The target is a type II toxin-antitoxin system HicA family toxin from Methanocalculus.

Target sequence: MKLSPVKAEKIIKILEETGFSCIRQKGSHIIMKHPDGRSIVIPDHQGEDLGRGIVRSIIRQAGLTREDFVNMLSK

Starting nanobody binder, numbered sequentially along the chain: DVQLVESGGGLVQPGGSLRLSCAYSGSISSILLIDWYRQAPGKERELVAGIMFLDYAEADSTNYADSVKGRFTISRDSAKNTVYLQMNSLKPEDTAVYYCNALVQRGYRAYDYWGQGTQVTVSS

Modelled complex:
């Protein structure tokens, strides 16, 4: 199953649906935190898609399965 | 790794002042922010003040809990690798163990590092 490039705002919305919330933004970086203590840093390059490699890394480090992420994208 | 050492706690009377220090060391270039938390007996740890490390035209960004706004000031001396919490007009309800927390970026994850805490007691 292949991941597609997506904009940062889409990834942020998906992470919010899994319990993360934006706590801070540092320039082009958005910091999200989950109540279980996980923190994720999302690069936000104003309207540019994040490449497949970056998306995969964010998903993995956020603890999402590829299947869950793909399902959430199709909404 | 990042290490944090708090200092400056103590016993002080109501209306008094203390300055807490958080000395940070190790892989400090990856620090995104430093926060002060406090925990009173029987209560959950709560955020008191935070400072986000910014490197360009904008000064470091700070934030405060409503209960301490106007009384507490967070600041950073990057030459000394130290974050300060200036606490003025102290009240008995400020009594707590104060913890320094660093959020350190590694890849697309960030990790919390904690100091061991310093006791602040506000009492007559």
């Amino acid at each position: 199953m292949k991941l597609s490039p997506v904009k940062a705002e889409k990834i942020i919305k998906i992470l919010e649906e899994t319990g993360f919330s934006c706590i801070r933004q540092k320039g082009s970086h958005i910091i999200m935190k989950h109540p279980d203590g996980r923190s994720i840093v999302i690069p936000d390059h104003q309207g540019e898609d994040l490449g497949r490699g970056i998306v995969r890394s964010i998903i993995r480090q956020a603890g999402l399965t590829r299947e869950d992420f793909v399902n959430m994208l199709s909404k | 790794d990042v290490q944090l050492v708090e200092s400056g706690g103590g016993l002080v009377q109501p209306g008094g002042s203390l300055r807490l220090s958080c000395a940070y060391s190790g892989s400090i270039s990856s620090i995104l922010l430093i926060d002060w938390y406090r925990q009173a007996p029987g209560k959950e740890r709560e955020l008191v003040a935070g400072i986000m490390f910014l490197d360009y035209a904008e000064a470091d960004s700070t934030n405060y809990a409503d209960s301490v706004k106007g009384r507490f000031t967070i600041s950073r001396d990057s030459a000394k690798n130290t974050v300060y919490l200036q606490m003025n007009s102290l009240k008995p309800e400020d009594t707590a163990v104060y913890y320094c927390n660093a959020l350190v970026q590694r890849g697309y994850r960030a990790y919390d590092y904690w100091g061991q805490g310093t006791q602040v007691t506000v009492s007559s």

All structures and binding effects here are model predictions, and experiments might show something different.

## Variant 1

With binder Leu54 to Gly and Ala57 to Gly, the complex is predicted to be tighter than with the starting design. In CDR2, Leu54 rests against target Lys26, while Ala57 has no lasting contact, and neither glycine has one. The contacts do not explain the gain, though added flexibility may help the loop settle. Neither substitution can be credited alone, and both carry forward in the current lead.

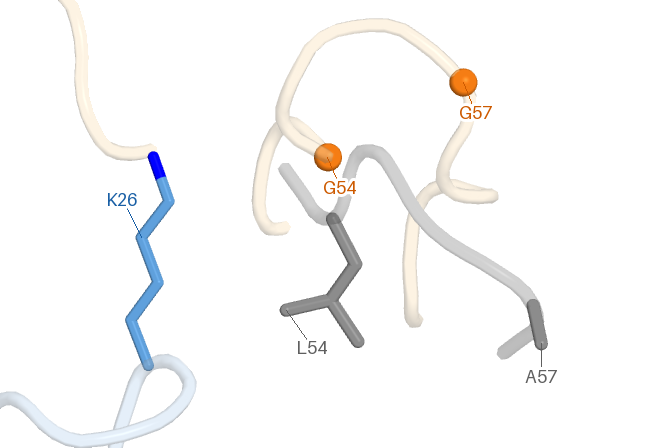
Leu54 to Gly and Ala57 to Gly near target Lys26, with old side chains gray, new ones orange and target residues blue. Here and below, any dashes link polar atoms that lie close in one sampled model; the text counts only contacts that most of the models share.

## Variant 2

Gly107 to Ala, in the binder's CDR3, appears in the model to impair binding severely. Glycine grazes target Gln61, whereas alanine makes no stable contact. Binder Tyr108 also loses its hold on Gln61, and binder Arg109 comes away from target Ile40, suggesting that the methyl group disturbs the neighboring loop.

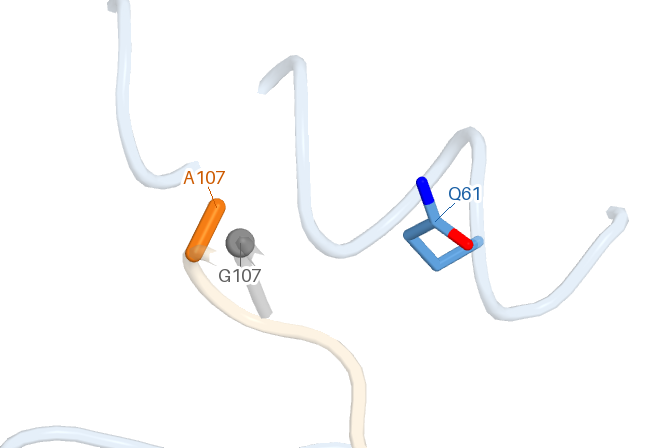
Gly107 to Ala beside target Gln61.

## Variant 3

Under Asp112 to Tyr in CDR3, interaction with the target is expected to be strongly disfavored. Binder Asp112 forms a salt bridge with target Lys33, which a bulky, neutral ring cannot reproduce. The model finds no reliable placement for this variant.

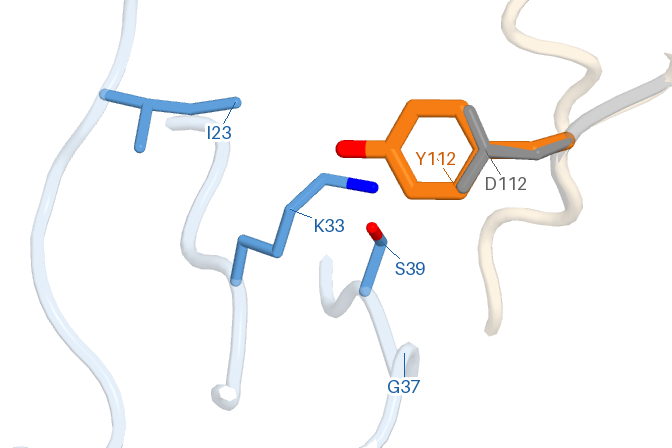
Asp112 to Tyr with target Ile23, Lys33, Gly37 and Ser39.

## Variant 4

Asp112 to Lys seems to diminish predicted affinity sharply, and the binding geometry becomes uncertain. A positive side chain would now face target Lys33. Since tyrosine also fares badly, losing the acid may be enough to explain this, even without repulsion.

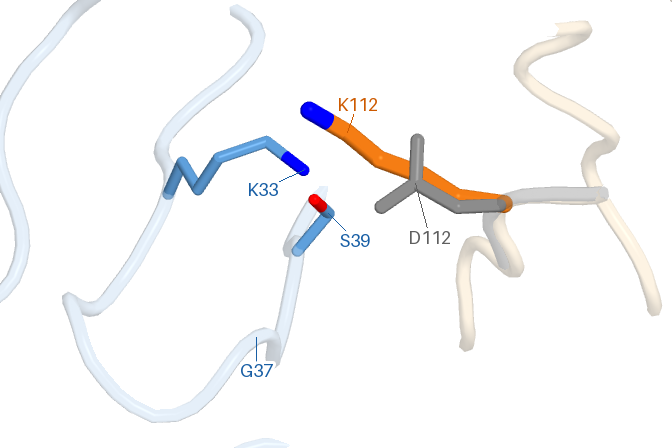
Asp112 to Lys with target Lys33, Gly37 and Ser39.

## Variant 5

Leu33 to Glu and Arg109 to Lys on the binder send predicted binding far below the current lead, with no dependable pose. Leu33, in CDR1, lies against target Arg24. Arg109, in CDR3, lies along target Arg38, Ile40 and Gln61, and hydrogen-bonds to Gln61 and the Ser39 backbone. Glutamate gives up a hydrophobic surface, and lysine keeps the charge but lacks arginine's flat guanidinium group. Either could be responsible.

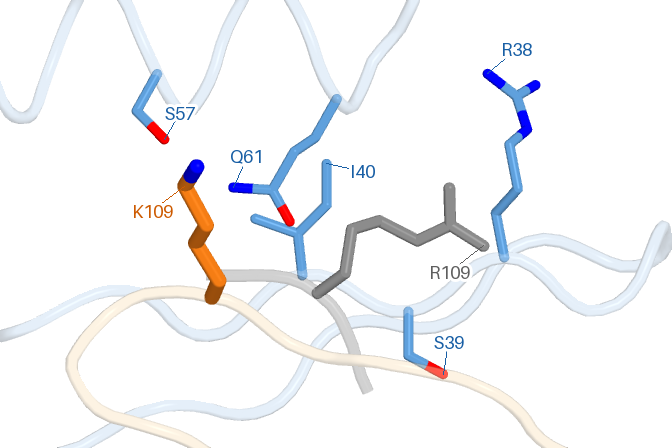
Arg109 to Lys with target Arg38, Ser39, Ile40 and Gln61.

## Variant 6

The complex bearing Leu103 to Ile and Arg109 to Asn, both in CDR3, is likely much looser than with the current lead, and its arrangement is unresolved. Binder Leu103 touches target Ile31, and isoleucine's earlier branch could alter that fit. Asparagine is probably too short to cover arginine's contacts. The two effects cannot be separated.

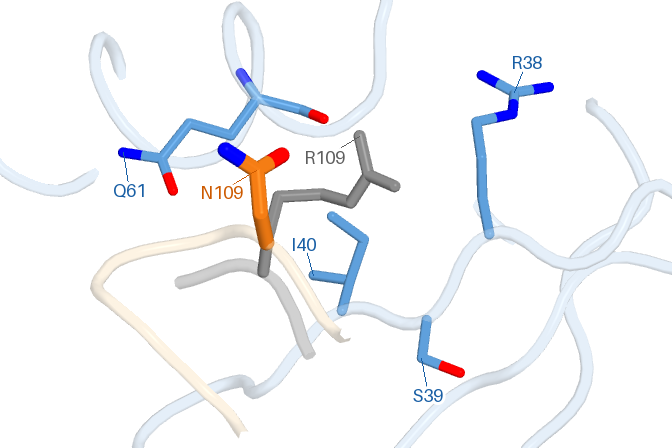
Arg109 to Asn with target Arg38, Ser39, Ile40 and Gln61.

## Variant 7

Gly107 to Ser appears to leave modeled binding essentially unaffected. Serine turns glycine's glancing contact with target Gln61 into a hydrogen bond. It is larger than alanine, so size alone cannot explain the alanine result, and the new bond may offset the cost of adding a side chain. The current lead keeps glycine.

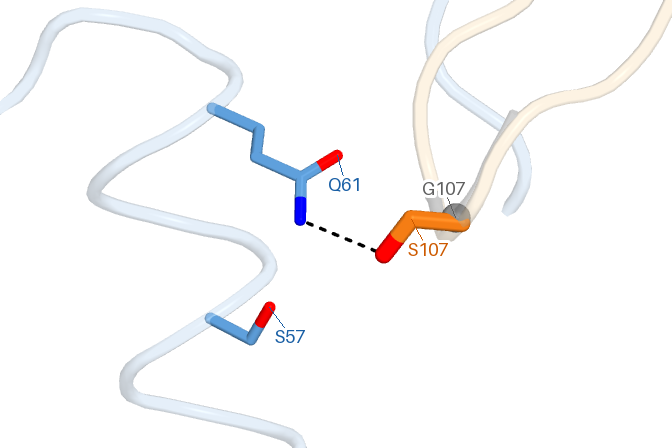
Gly107 to Ser with target Ser57 and Gln61.

## Variant 8

Under Tyr108 to Leu in CDR3, interaction is predicted to be disfavored. The binder's tyrosine nestles against target Pro43 and the helix residues Ile54, Ser57, Ile58 and Gln61. Leucine retains the backbone hydrogen bond to target Val41, but packs only against Ile54 and loses the bond to Gln61. Binder Arg109 also leaves target Ile40 and changes how it bonds to Gln61. This broad patch seems to need more surface than leucine offers.

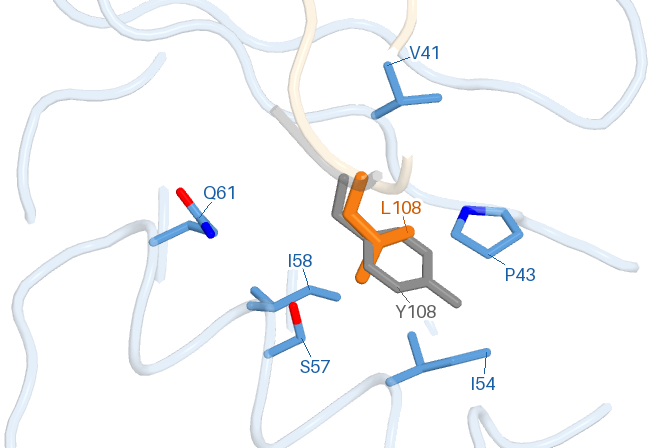
Tyr108 to Leu with target Val41, Pro43, Ile54, Ser57, Ile58 and Gln61.

## Variant 9

Met52 to Trp with Tyr108 to Leu seems to diminish predicted affinity greatly, leaving no trustworthy pose. Binder Met52, in CDR2, lies against target Arg24 and Lys26. Leu108 alone does less harm, so tryptophan probably adds to the damage, perhaps because its rigid rings cannot fit where flexible methionine does.

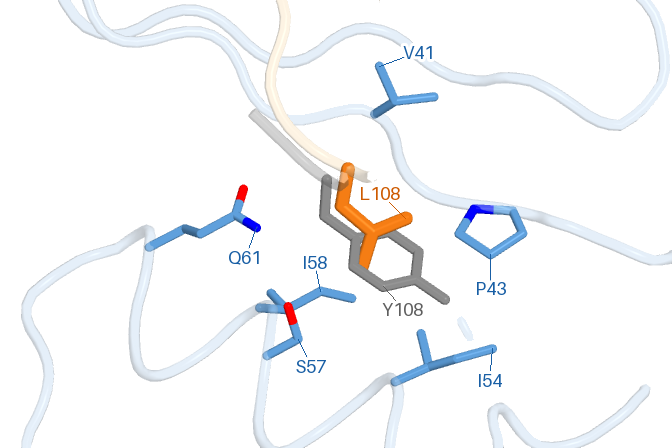
Tyr108 to Leu with target Val41, Pro43, Ile54 and Gln61.

## Variant 10

Leu33 to Phe on the binder raises predicted binding above the current lead. Phenylalanine keeps leucine's contact with target Arg24 and also reaches target Ile31. Meanwhile, binder Leu103 eases away from Ile31, and binder Arg109 trades its hydrogen bond to the target's Ser39 backbone for one to the Gln61 backbone. The ring plausibly helps by covering both the arginine and the hydrophobic isoleucine. Phe33 joins the two CDR2 glycines in the current lead.

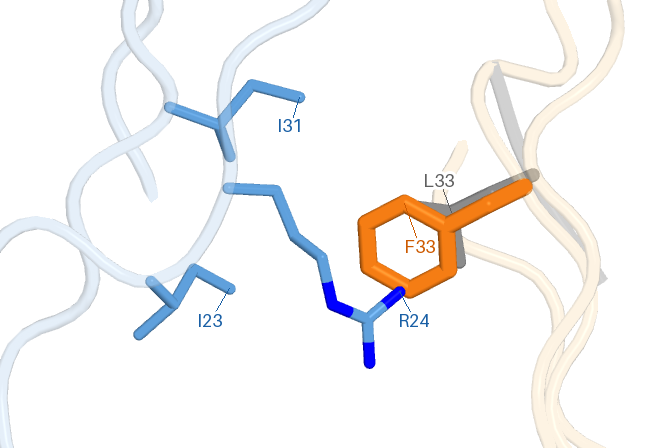
Leu33 to Phe with target Ile23, Arg24 and Ile31.

## Variant 11

With Phe33 to Met and Leu103 to Tyr, the complex is likely far looser than with the current lead, and the model cannot settle on its geometry. Methionine removes the ring spanning target Arg24 and Ile31. Binder Leu103 only brushes target Ile31, Lys33 and Ser39, but that need not mean there is room for tyrosine. Either change could contribute.

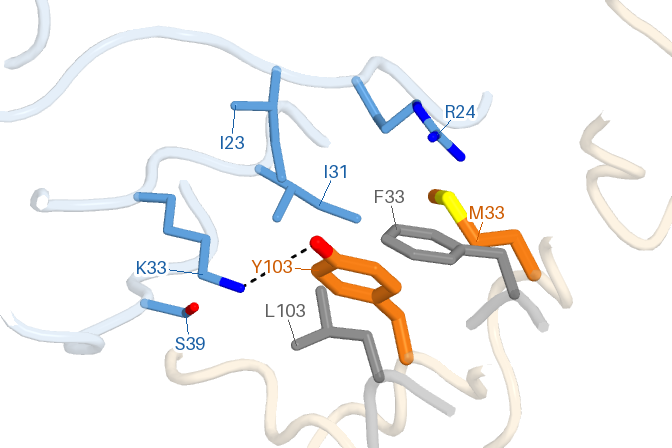
Phe33 to Met and Leu103 to Tyr with target Arg24, Ile31, Lys33 and Ser39.

## Variant 12

Asp35 to Ser together with Asp112 to Glu appears to impair modeled binding heavily, and no convincing pose emerges. Binder Asp35, in CDR1, forms a salt bridge with target Arg24 that serine cannot make. Glutamate keeps the charge that pairs with target Lys33 but lengthens the side chain. Whether it would be tolerated alone remains open.

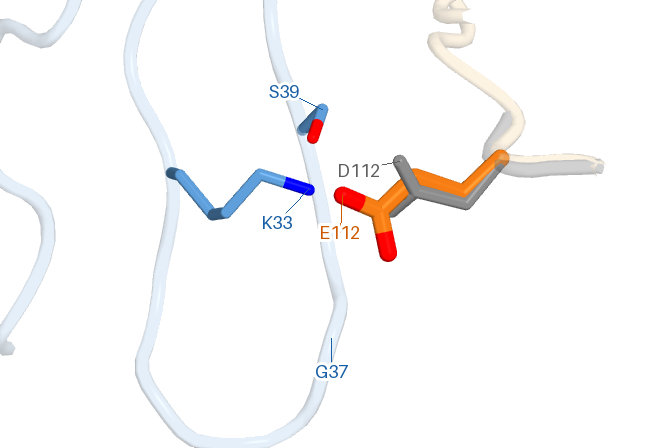
Asp112 to Glu with target Lys33, Gly37 and Ser39.

## Variant 13

Under Ala110 to Asn in CDR3, interaction is expected to be strongly disfavored, with the binder's placement uncertain. Ala110 makes a backbone-to-backbone hydrogen bond with Ser39 in a target strand. Asparagine could in principle do the same, so that contact does not explain the loss. A larger polar side chain may fit poorly where the chains run so close.

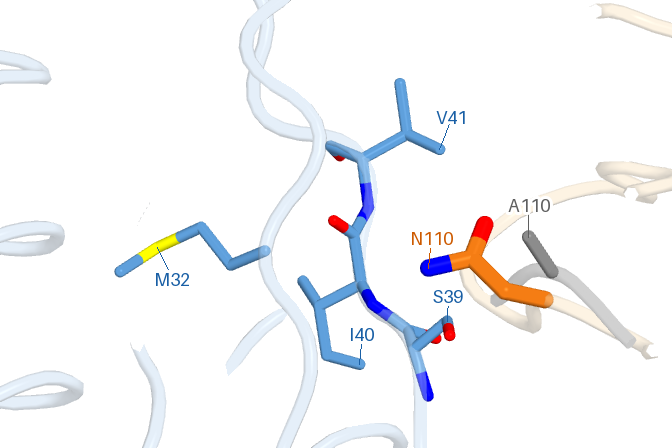
Ala110 to Asn with target Met32, Ser39, Ile40 and Val41.

## Variant 14

Tyr108 to Asn with Arg109 to Pro seems to cut predicted affinity drastically, giving no credible pose. Asparagine lacks the ring that covers the target's helix. Proline removes arginine's reach to target Ile40 and Gln61, and it constrains the backbone between binder residues that bond to the target's strand. Both are plausible causes.

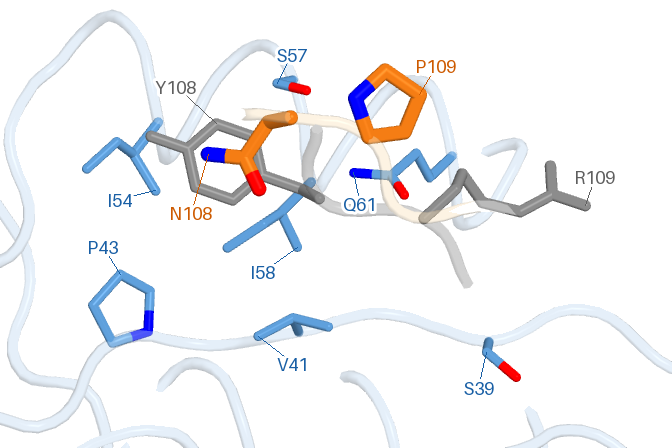
Tyr108 to Asn and Arg109 to Pro with target Ser39, Val41, Pro43, Ile54 and Gln61.

## Variant 15

Asp35 to His and Arg109 to Lys on the binder bring predicted binding well below the current lead, and the pose is unresolved. Histidine offers no negative charge to target Arg24, while lysine may not reproduce arginine's fit against target Ile40 and Gln61. Lys109 again comes with another substitution, so its own cost is unknown.

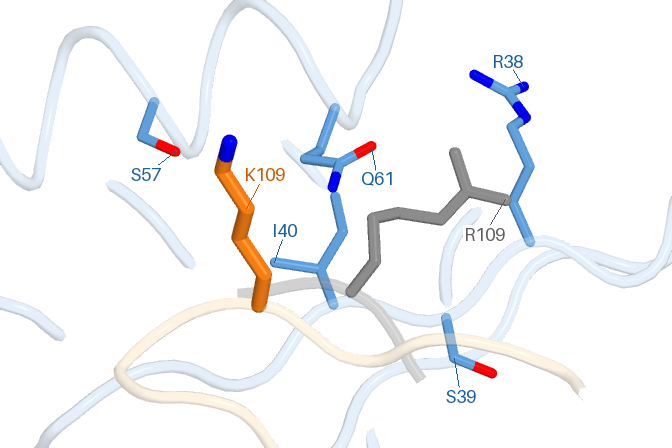
Arg109 to Lys with target Arg38, Ser39, Ile40 and Gln61.

## Variant 16

The complex bearing Phe33 to Val is likely looser than with the current lead. Valine still touches target Arg24 but falls short of Ile31. Binder Leu103 returns to Ile31, Met52 picks up target Gln25, and Arg109 regains its bond to the target's Ser39 backbone. These gains apparently do not compensate, which supports the value of a ring at position 33.

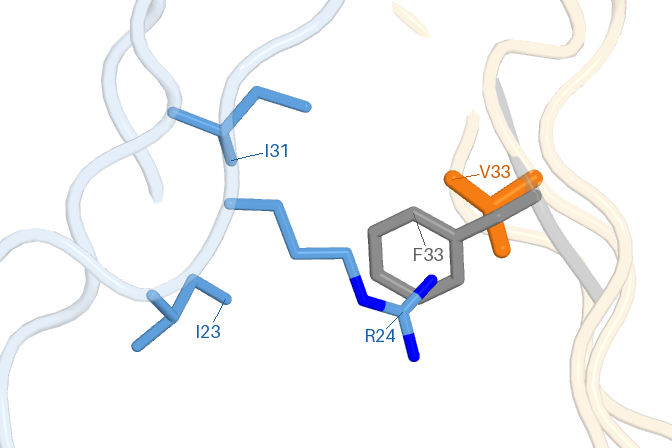
Phe33 to Val with target Ile23, Arg24 and Ile31.

## Variant 17

Leu103 to Phe with Arg109 to Ser appears to impair binding greatly in the model, which cannot place the binder with confidence. Phenylalanine might crowd the space near target Ile31, and serine is probably too short to span target Ile40 and Gln61. Neither effect is isolated.

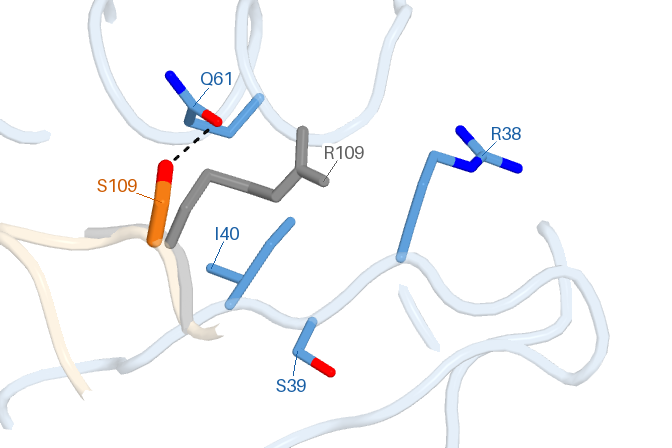
Arg109 to Ser with target Arg38, Ser39, Ile40 and Gln61.

## Variant 18

Under Asp35 to Trp, interaction is predicted to be strongly disfavored, with no reliable pose. The binder's salt bridge partner for target Arg24 gives way to a large neutral side chain. Crowding may contribute, but the lost charge is common to this and the serine and histidine variants.

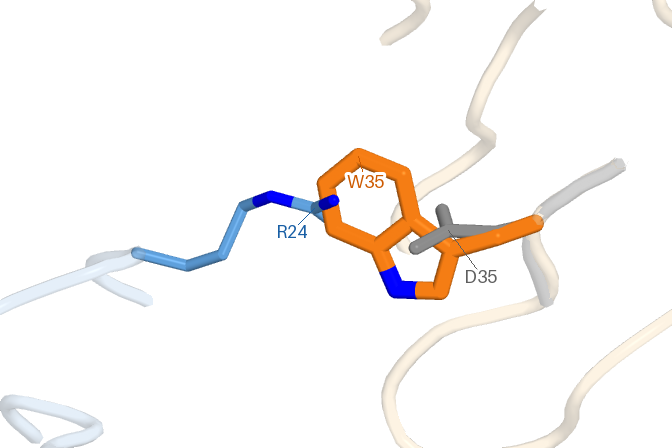
Asp35 to Trp beside target Arg24.

## What this target wants

The best design is variant 10, carrying Leu33 to Phe, Leu54 to Gly and Ala57 to Gly. It is predicted to bind far better than the starting design, with moderate confidence in the modeled interface.

Final sequence: DVQLVESGGGLVQPGGSLRLSCAYSGSISSILFIDWYRQAPGKERELVAGIMFGDYGEADSTNYADSVKGRFTISRDSAKNTVYLQMNSLKPEDTAVYYCNALVQRGYRAYDYWGQGTQVTVSS

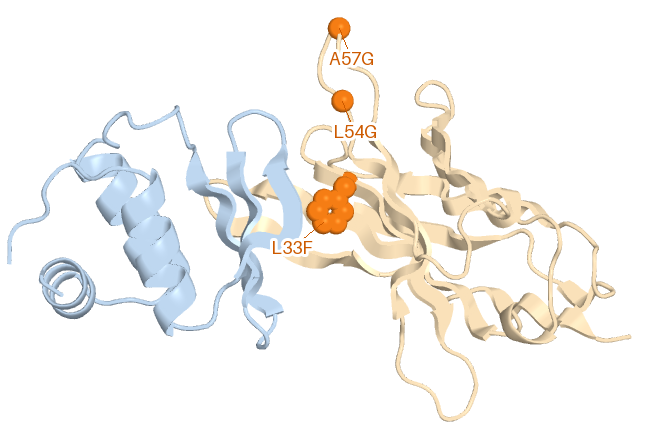
The final complex, with the target pale blue, the binder pale orange and the side chains that differ from the start as orange spheres.

The predictions favor acids opposite the target's positive charges: binder Asp35 for Arg24 and Asp112 for Lys33. Binder Asp55 also pairs with target Lys26 in the final model, though no variant probes it. Aromatic rings are favored at binder 33, across target Arg24 and Ile31, and at binder 108, against target Pro43 and the helix.

The CDR3 backbone at 108 and 110 pairs with target Val41 and Ser39, and alanine suits position 110 better than asparagine. Position 107 accepts glycine or serine but not alanine. Arg109, Leu103 and Met52 are worth keeping, although none is changed alone, and the glycines at binder 54 and 57 are supported only as a pair.

The predictions argue against removing the acids at 35 and 112, shrinking either ring, or adding bulk where CDR3 runs along the target's strand.